# An Antibody Fv Against the Transcriptional Regulator YdcR: A Study in Interface Chemistry

The target is the putative HTH-type transcriptional regulator YdcR from *Variovorax* sp. PBL-H6, possibly a single domain of it.

Target sequence: MPLGSAFPSPLPRATLAGYKAAAMDAVRECFSRATRASSPEGGYFLWLQLPRSVDALALHRLALACNITLAPGQIFSTDRCFTHCVRINFGDGADPRFASALRTVGELVTQLSTN

Starting antibody, heavy and light chains, each numbered sequentially from its first residue: VH: DVQLQESGPSLVKPSQTLSLTCSVTGDSVSLYQWSWIRKFPGNRLEYMGFVDRSGNSDYNPSLKSRISITRDTSKNQYYLDLNSVTTEDTATYYCANGNFGYWGQGTLVTVSA VL: DIVLTQSPATLSVTPGNSVSLSCRASQSVDDDLHWYQQKSHESPRLLIKYASVLVSGIPSRFSGSGSGTDFTLSINSVETEDFGMYFCQQDHSILVTFGGGTKLEIK

Here is the predicted structure of the unmutated complex.
């Protein structure tokens, strides 16, 4: 499941709002309590700030073993500002694997967390 | 479908510990986050805190010194302990999932001498 | 803490008329604002999530709008089963808070 895709699909505004809501539900339900989510640009992406104990590249490697592709924060900056962040494309929210993929990533975040 | 049911005493004396159980059916308690919310007389709702998927808890700062939320995955239950109660803790107590899409029926707990 | 202020505290309406309920946040919550209905002797029921997304199974006469600090729940053509309490709730911050509620009652 390509949660880290950079290629947004054009969608009706109401459909996109529904996909965002489903993504936020999965994050609120399944991710560690220290996780924060934002959509600072609006549109097709969530930015997740994971617990500081979670390295986004390590998370990405574990997710790949589950056939889930992420966009770890390290690919957005070389100065290590985003090493505990991931970007999620929710534009494919109609894919039935989307919610379960986010749940799996939330489990991996919990496994990587020290507290 | 997920269902939640509160159980515990309906009457607790001041200075005692209020202890409630939420029984979860329809899915495993280990897969999600779970919350406690209470409604005071006068219809005001207060979020109390949650237990997350790793068993870690976070609480409303107003309660942090006297609240504990825990779970038992083998019984598919999670719990509320509120220490040192006063009459101000009289409320209807609800268990709910992390997104508040599923709620228990609520149980009224009266704190009275 | 993010304070949610609901107004009016009580709203009396004749069935068939439309109403709007207000929720104002003390600071921006983006669209992390949700609406609940609670009838007497029932648990709260989620109506609208993320400001404007209608929950499956909720009648289409309910709608939500707003972002940031100002939010509105609208009910077109109120029915007798709609009377009860309405709450807004935010989870933008780690500390979840609820509004003080609006009582919708028959005029």
């Amino acid at each position: 499941m390509p949660l880290g895709s950079a290629f947004p699909s054009p969608l009706p505004r109401a459909t996109l709002a529904g996909y965002k809501a489903a993504a936020m539900d999965a994050v609120r339900e399944c991710f560690s309590r220290a996780t924060r989510a934002s959509s600072p640009e609006g549109g097709y992406f969530l930015w997740l700030q994971l617990p500081r104990s979670v390295d986004a590249l390590a998370l990405h490697r574990l997710a790949l073993a589950c056939n889930i592709t992420l966009a770890p924060g390290q690919i957005f900056s070389t100065d290590r500002c985003f090493t505990h962040c991931v970007r999620i494309n929710f534009g494919d929210g109609a894919d039935p694997r989307f919610a379960s993929a986010l749940r799996t990533v939330g489990e991996l975040v919990t496994q990587l967390s020290t507290n | 479908d997920v269902q939640l049911q509160e159980s515990g005493p309906s009457l607790v004396k001041p200075s005692q510990t209020l202890s409630l159980t939420c029984s979860v059916t329809g899915d495993s308690v280990s897969l999600y986050q779970w919350s406690w919310i209470r409604k005071f007389p006068g219809n005001r709702l207060e979020y109390m805190g949650f237990v997350d998927r790793s068993g870690n808890s976070d609480y409303n700062p107003s309660l942090k010194s006297r609240i504990s939320i825990t779970r038992d995955t083998s019984k598919n239950q999670y719990y509320l302990d509120l220490n040192s109660v006063t009459t101000e803790d009289t409320a209807t107590y609800y268990c709910a999932n992390g997104n508040f899409g599923y709620w228990g029926q609520g149980t009224l707990v009266t704190v009275s001498a | 803490d993010i304070v949610l202020t609901q107004s009016p505290a009580t709203l009396s309406v004749t069935p068939g008329n439309s109403v709007s309920l207000s929720c104002r946040a003390s600071q921006s919550v983006d669209d992390d604002l949700h609406w609940y209905q609670q009838k007497s002797h029932e648990s709260p029921r989620l109506l609208i999530k993320y400001a404007s997304v209608l929950v499956s199974g909720i009648p289409s006469r309910f709608s939500g709008s707003g972002s940031g600090t100002d939010f509105t729940l609208s009910i077109n053509s109120v029915e007798t089963e709609d009377f009860g309490m309405y709450f807004c709730q935010q989870d933008h911050s780690i500390l979840v808070t609820f509004g003080g509620g609006t009582k919708l009652e028959i005029k």

Structures and effects on binding alike are computed, the reasonable guesses of a structure prediction model rather than measured results.

## 1. Heavy D52H/S54A

The heavy D52H/S54A substitution is predicted to reduce affinity for the target. Both residues sit in CDR-H2. D52H replaces an acid with an aromatic imidazole, and S54A removes a small hydroxyl. The model does not settle on where the starting antibody docks, nor on where this mutant does, so no contact can explain the loss. The starting design remains the incumbent.

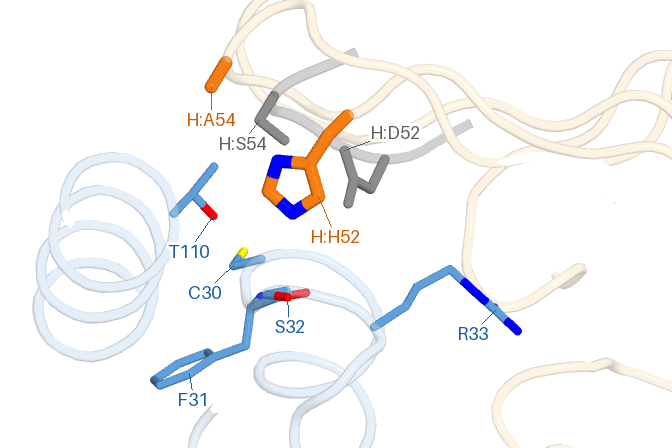
Close-up of heavy D52H/S54A, with the old side chains in gray, the new ones in orange and target residues C30, F31, S32, R33 and T110 in blue. Dashes in these pictures mark polar contacts in a single prediction; some don't hold up in repeat predictions, and the text doesn't count them.

## 2. Heavy D52Y/G98E with light Y50R

Predicted affinity after heavy D52Y/G98E and light Y50R stands below that of the incumbent. The changes put an aromatic ring in CDR-H2, an acid in CDR-H3 and a positive charge in CDR-L2, where a tyrosine had been. Again neither antibody has a dependable docked position, so the three effects cannot be separated or traced to contacts. The incumbent stays.

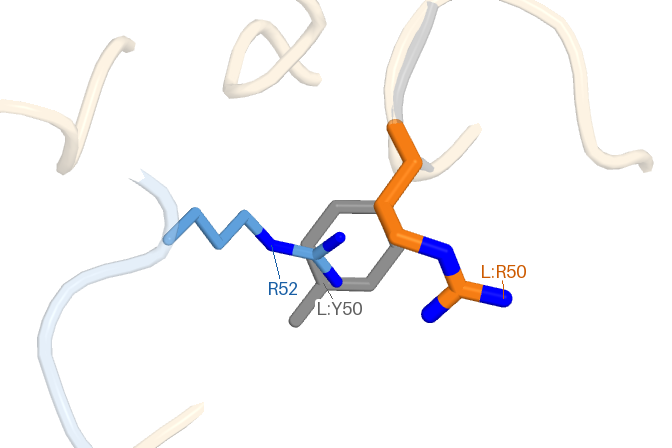
Close-up of light Y50R, with the old binder laid onto the new pose and target residue R52 drawn.

## 3. Heavy Y32L/R53N

Our model estimates that heavy Y32L/R53N diminishes binding. Y32L, in CDR-H1, trades an aromatic ring and its hydroxyl for a purely greasy side chain. R53N, in CDR-H2, gives up a long positive side chain for a short neutral one. With the docking still unresolved before and after, the contacts offer no reason, and the starting design is kept.

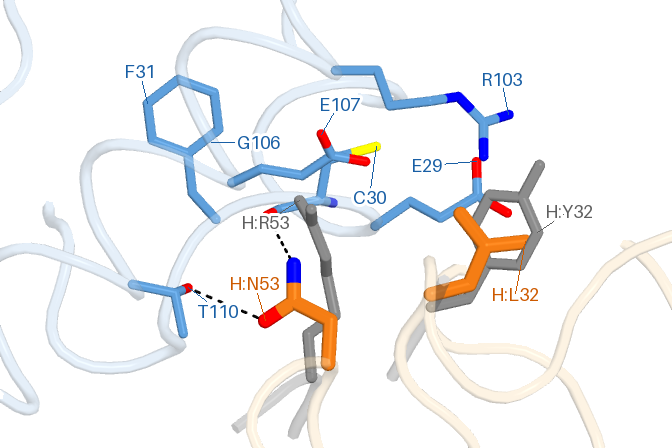
Close-up of heavy Y32L/R53N, with target residues E29, C30, F31, R103, G106, E107 and T110 drawn.

## 4. Light V53R/H92F/I94P

Under light V53R/H92F/I94P, predicted affinity for the target goes down. V53R places a charge in CDR-L2. In CDR-L3, H92F substitutes a nonpolar ring for a polar one, and I94P introduces a rigid proline. The model is no surer of the docking here, so the loss belongs to the set and not to any one member. The starting design is still the incumbent.

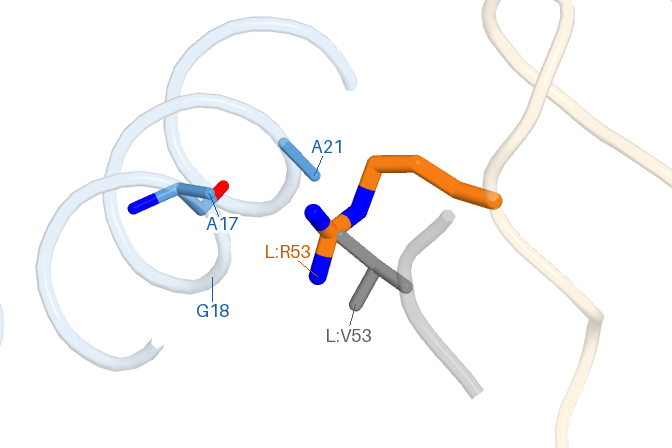
Close-up of light V53R, with target residues A17, G18 and A21 drawn.

## 5. Heavy N56R with light D91S

When heavy N56R and light D91S are introduced into the incumbent, binding to the target is predicted to improve. A docked arrangement now emerges. In CDR-H2, R56 lies at the margin of target S113 and N115, touching them only lightly. In CDR-L3, the backbone of S91 hydrogen-bonds to target R28. With no clear view of the earlier contacts, the gain cannot be divided between the two changes. Both are carried forward.

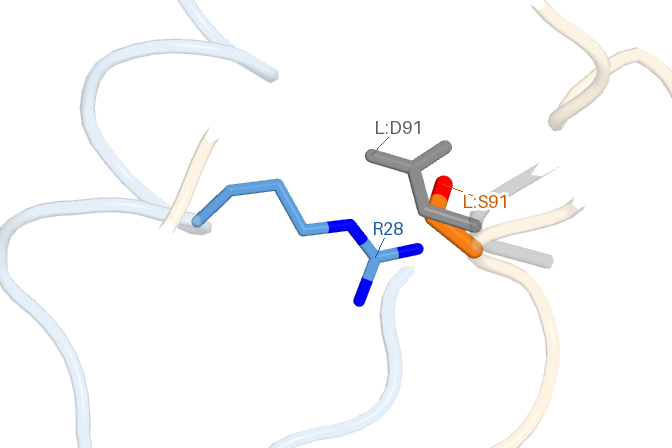
Close-up of light D91S, with target residue R28 drawn.

## 6. Light Y50D

Light Y50D leaves the antibody a much weaker binder, by prediction. In the incumbent, the CDR-L2 tyrosine lies against target A21 and M24, and its side chain hydrogen-bonds to D25 and to the backbone of M24 and D25. With aspartate, the model loses its hold on the docking. Aspartate has no ring to cover the A21/M24 surface, and its negative charge probably sits badly beside the acidic D25. Tyrosine is retained.

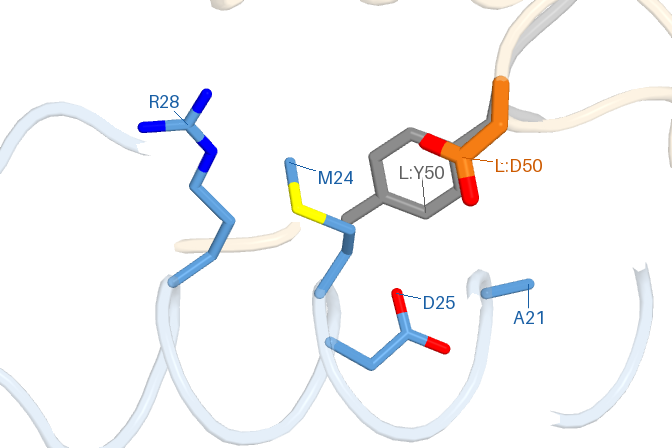
Close-up of light Y50D, laid onto the earlier design's pose, with target residues A21, M24, D25 and R28 drawn.

## 7. Heavy R56T with light Y50I/S91N

The heavy R56T and light Y50I/S91N substitution is predicted to reduce affinity for the target sharply. Y50I keeps some greasy bulk but discards both the ring and the hydroxyl. R56T removes a charge that only grazes S113 and N115, while S91N alters a residue whose backbone reaches R28. No reliable docking survives. Losing tyrosine's hydrogen bonds probably contributes, since Y50D alone was already costly, but the shares of the other two changes are unknown. The incumbent stands.

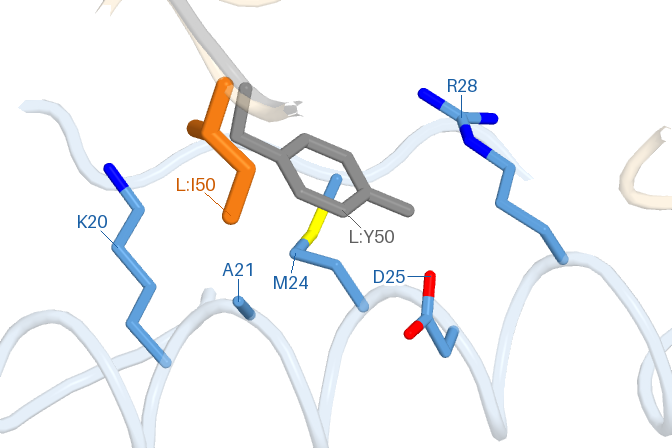
Close-up of light Y50I, laid onto the earlier design's pose, with target residues K20, A21, M24, D25 and R28 drawn.

## 8. Light H92Y

Predicted affinity after light H92Y stands above that of the incumbent. In CDR-L3, H92 makes only slight contact with target R28. Y92 instead rests against R36, and its backbone hydrogen-bonds to the same residue. Elsewhere, heavy Q33 gains a side-chain hydrogen bond to the backbone of R28, and the backbone of light I94 gains one to R33. The larger aromatic ring probably offers arginine a better surface. Y92 joins the incumbent.

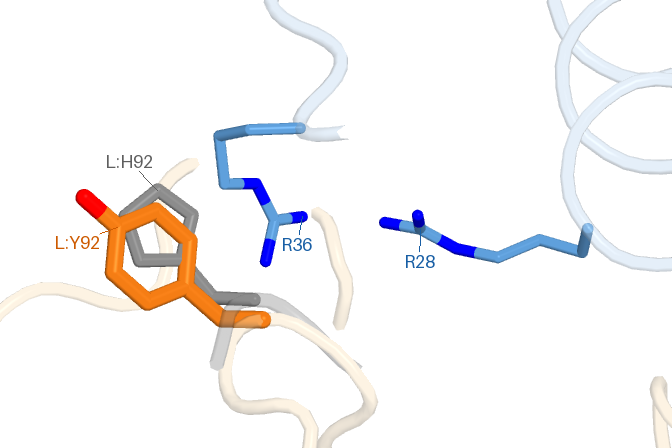
Close-up of light H92Y, with target residues R28 and R36 drawn.

## 9. Heavy R56Y

Our model estimates that heavy R56Y diminishes binding severely. R56, in CDR-H2, now packs against target T114. Tyrosine is also large and can also hydrogen-bond, yet with it the docking is no longer dependable. The missing positive charge may matter, but one modest contact does not account for so large a loss. Arginine stays.

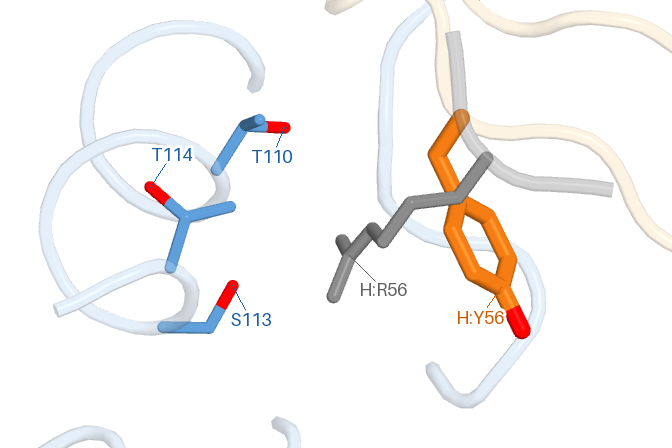
Close-up of heavy R56Y, with target residues T110, S113 and T114 drawn.

## 10. Heavy G98Q with light D31N/S91P

Under heavy G98Q and light D31N/S91P, predicted affinity for the target goes up. In CDR-H3, G98 has no lasting contact, whereas Q98 packs on target R33 and hydrogen-bonds through its backbone to E29. In CDR-L1, D31N gives up a salt bridge with K20. In CDR-L3, P91 exchanges a backbone hydrogen bond to R28 for packing on it.

Neighbors shift too. Heavy Q33 gains hydrogen bonds to E29 but no longer packs on R33, heavy R53 reaches the backbone of R103, and light V53 leaves A17. The added contacts of Q98 may outweigh the lost salt bridge, though no single change can be credited. All three are carried forward.

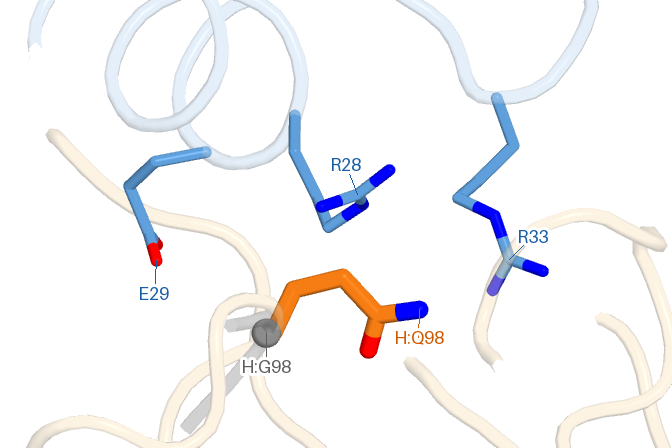
Close-up of heavy G98Q, with target residues R28, E29 and R33 drawn.

## 11. Heavy N99P

When heavy N99P is introduced into the incumbent, binding to the target is predicted to be greatly weakened. N99, in CDR-H3, packs on target R28, and its backbone hydrogen-bonds to E29. With proline, the model finds no trustworthy docking. Proline's rigid, nonpolar ring is probably a poor stand-in for a polar residue here. Asparagine is kept.

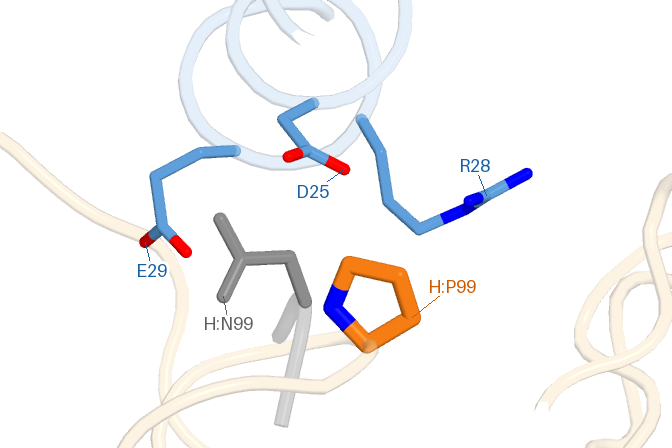
Close-up of heavy N99P, laid onto the earlier design's pose, with target residues D25, R28 and E29 drawn.

## 12. Heavy Q33D/S54G/G101A

Heavy Q33D/S54G/G101A leaves the antibody a far stronger binder, by prediction. In CDR-H1, the side chain of Q33 hydrogen-bonds to the backbone of target R28, E29 and F31. The shorter D33 packs on S32 and hydrogen-bonds to the backbone of R33. In CDR-H2, G54 brushes T110 and T114, where S54 brushed T110 alone. In CDR-H3, residue 101 touches nothing before or after.

Around them, heavy D52 now packs on and hydrogen-bonds to S32. Heavy R53 reaches the backbone of R28 while leaving C30, R103 and E107. An acid at 33 may suit surroundings rich in target arginine, but the three changes were not tested apart. All become part of the incumbent.

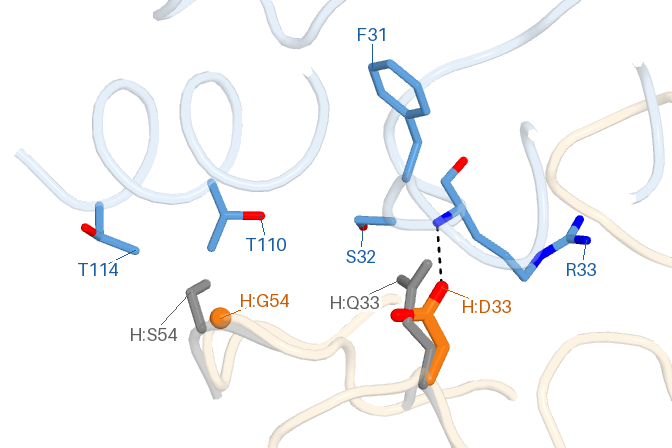
Close-up of heavy Q33D/S54G, with the old binder laid onto the new pose and target residues F31, S32, R33, T110 and T114 drawn.

## 13. Light S93W

The light S93W substitution is predicted to reduce affinity for the target drastically. S93, in CDR-L3, hydrogen-bonds to target R33 through its backbone. Tryptophan has a backbone as well, but the docking becomes unreliable. Its bulk is probably too great for a place occupied by a small serine. Serine stays.

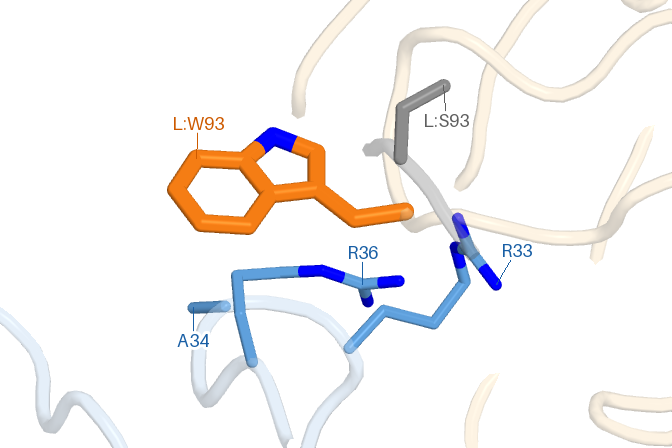
Close-up of light S93W, laid onto the earlier design's pose, with target residues R33, A34 and R36 drawn.

## 14. Heavy G54R with light Y92H/I94M

Predicted affinity after heavy G54R and light Y92H/I94M stands far below that of the incumbent. Some contacts are gained: R54 packs on target T110 and hydrogen-bonds to the backbone of S113, M94 adds packing on A34, and heavy Q98 reaches the backbone of R28 and F31. Others disappear. H92 only grazes A37, where Y92 packed on S38 and bonded to R36, while heavy D52 lets go of S32 and heavy R53 of R28. The new contacts probably do not repay those losses, and none of the changes is kept.

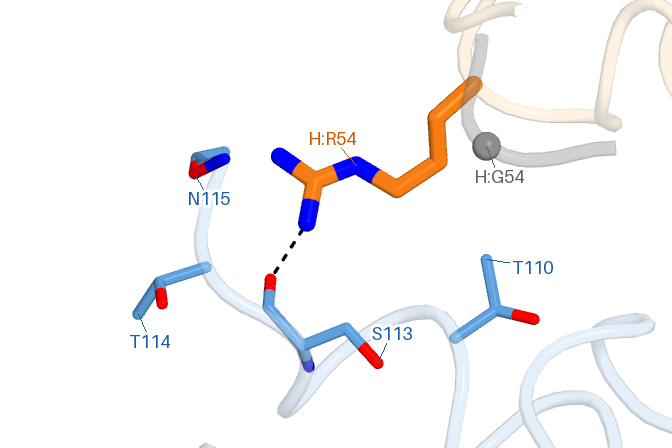
Close-up of heavy G54R, with target residues T110, S113, T114 and N115 drawn.

## 15. Heavy D52E/G54S with light P91D

Our model estimates that heavy D52E/G54S and light P91D diminishes binding severely. E52 preserves both contacts with target S32, and S54 grazes T110 and T114 just as G54 does. D91 even forms a salt bridge with R28, though it gives up proline's packing there. Heavy R53 loses its bond to R28 and its packing on S32, and light N31 leaves K20. These shifts do not clearly explain so large a drop. The incumbent is unchanged.

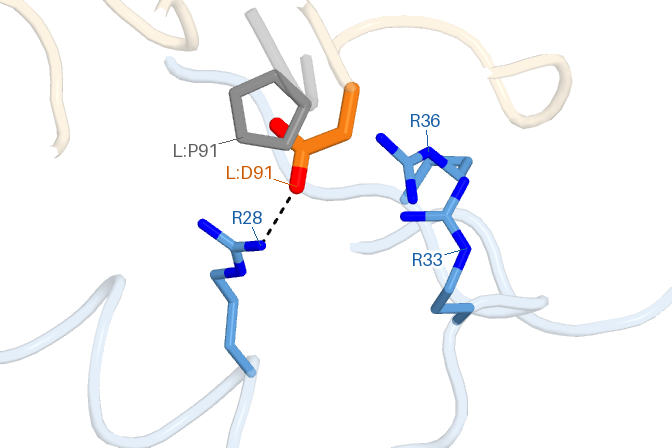
Close-up of light P91D, with target residues R28, R33 and R36 drawn.

## 16. Light Y92P

Under light Y92P, predicted affinity for the target goes down steeply. Y92 packs on target S38, and its backbone hydrogen-bonds to R36. Proline lacks both the aromatic ring and the hydroxyl, and the docking is no longer dependable. Loss of the ring is the likeliest reason. Tyrosine stays.

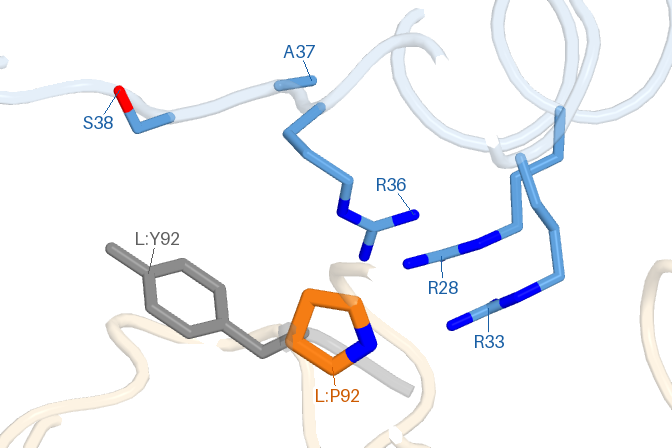
Close-up of light Y92P, laid onto the earlier design's pose, with target residues R28, R33, R36, A37 and S38 drawn.

The best design overall is therefore the mutant from section 12, predicted to bind far more strongly than the starting antibody:

VH: DVQLQESGPSLVKPSQTLSLTCSVTGDSVSLYDWSWIRKFPGNRLEYMGFVDRGGRSDYNPSLKSRISITRDTSKNQYYLDLNSVTTEDTATYYCANQNFAYWGQGTLVTVSA VL: DIVLTQSPATLSVTPGNSVSLSCRASQSVDNDLHWYQQKSHESPRLLIKYASVLVSGIPSRFSGSGSGTDFTLSINSVETEDFGMYFCQQPYSILVTFGGGTKLEIK

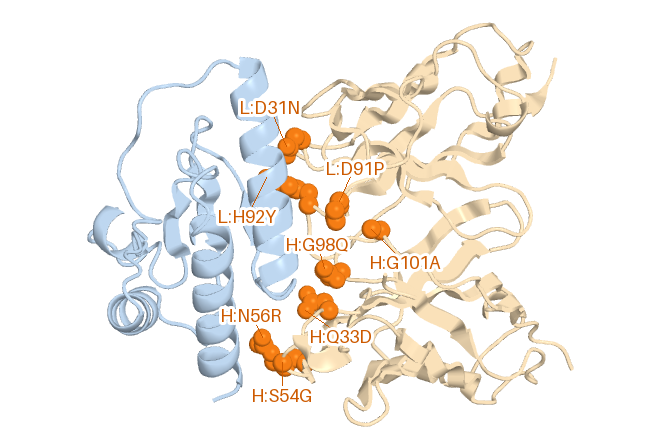
The whole final complex, with the target in pale blue, the binder in pale orange and the side chains that differ from the start as orange spheres.

## What this target wants from a binder

The predicted site is a polar surface rich in arginine (R28, R33, R36), with a small greasy patch at A21 and M24 beside the acidic D25. The predictions favor tyrosine at light 50, which covers the patch and hydrogen-bonds to D25. Aspartate alone fails there, and isoleucine and arginine fare no better in company. They also favor tyrosine at light 92, near R36 and S38. It improves on histidine, and proline cannot replace it.

At heavy 56, arginine is favored beside S113, and tyrosine is a poor exchange. Asparagine at heavy 99 and a small serine at light 93 should be left alone: proline at the first and tryptophan at the second are each predicted to be very costly.

Other preferences are less certain, because the changes came in groups. Aspartate at heavy 33, glycine at heavy 54, glutamine at heavy 98 and proline at light 91 all belong to the best design, but none was tested alone. Heavy D52 and R53 contact S32 and its neighbors, and every set that altered either was predicted to do worse. Light D30, D32 and K49 form salt bridges with K20, R28 and D25 and were never varied, so keeping them is simply prudent.

The broader caution is that an added contact, even a salt bridge, does not guarantee a predicted gain. What the predictions favor is keeping the two light-chain tyrosines, matching charge to the target's arginines and acids, and avoiding bulk or rigidity where the antibody's backbone meets the target.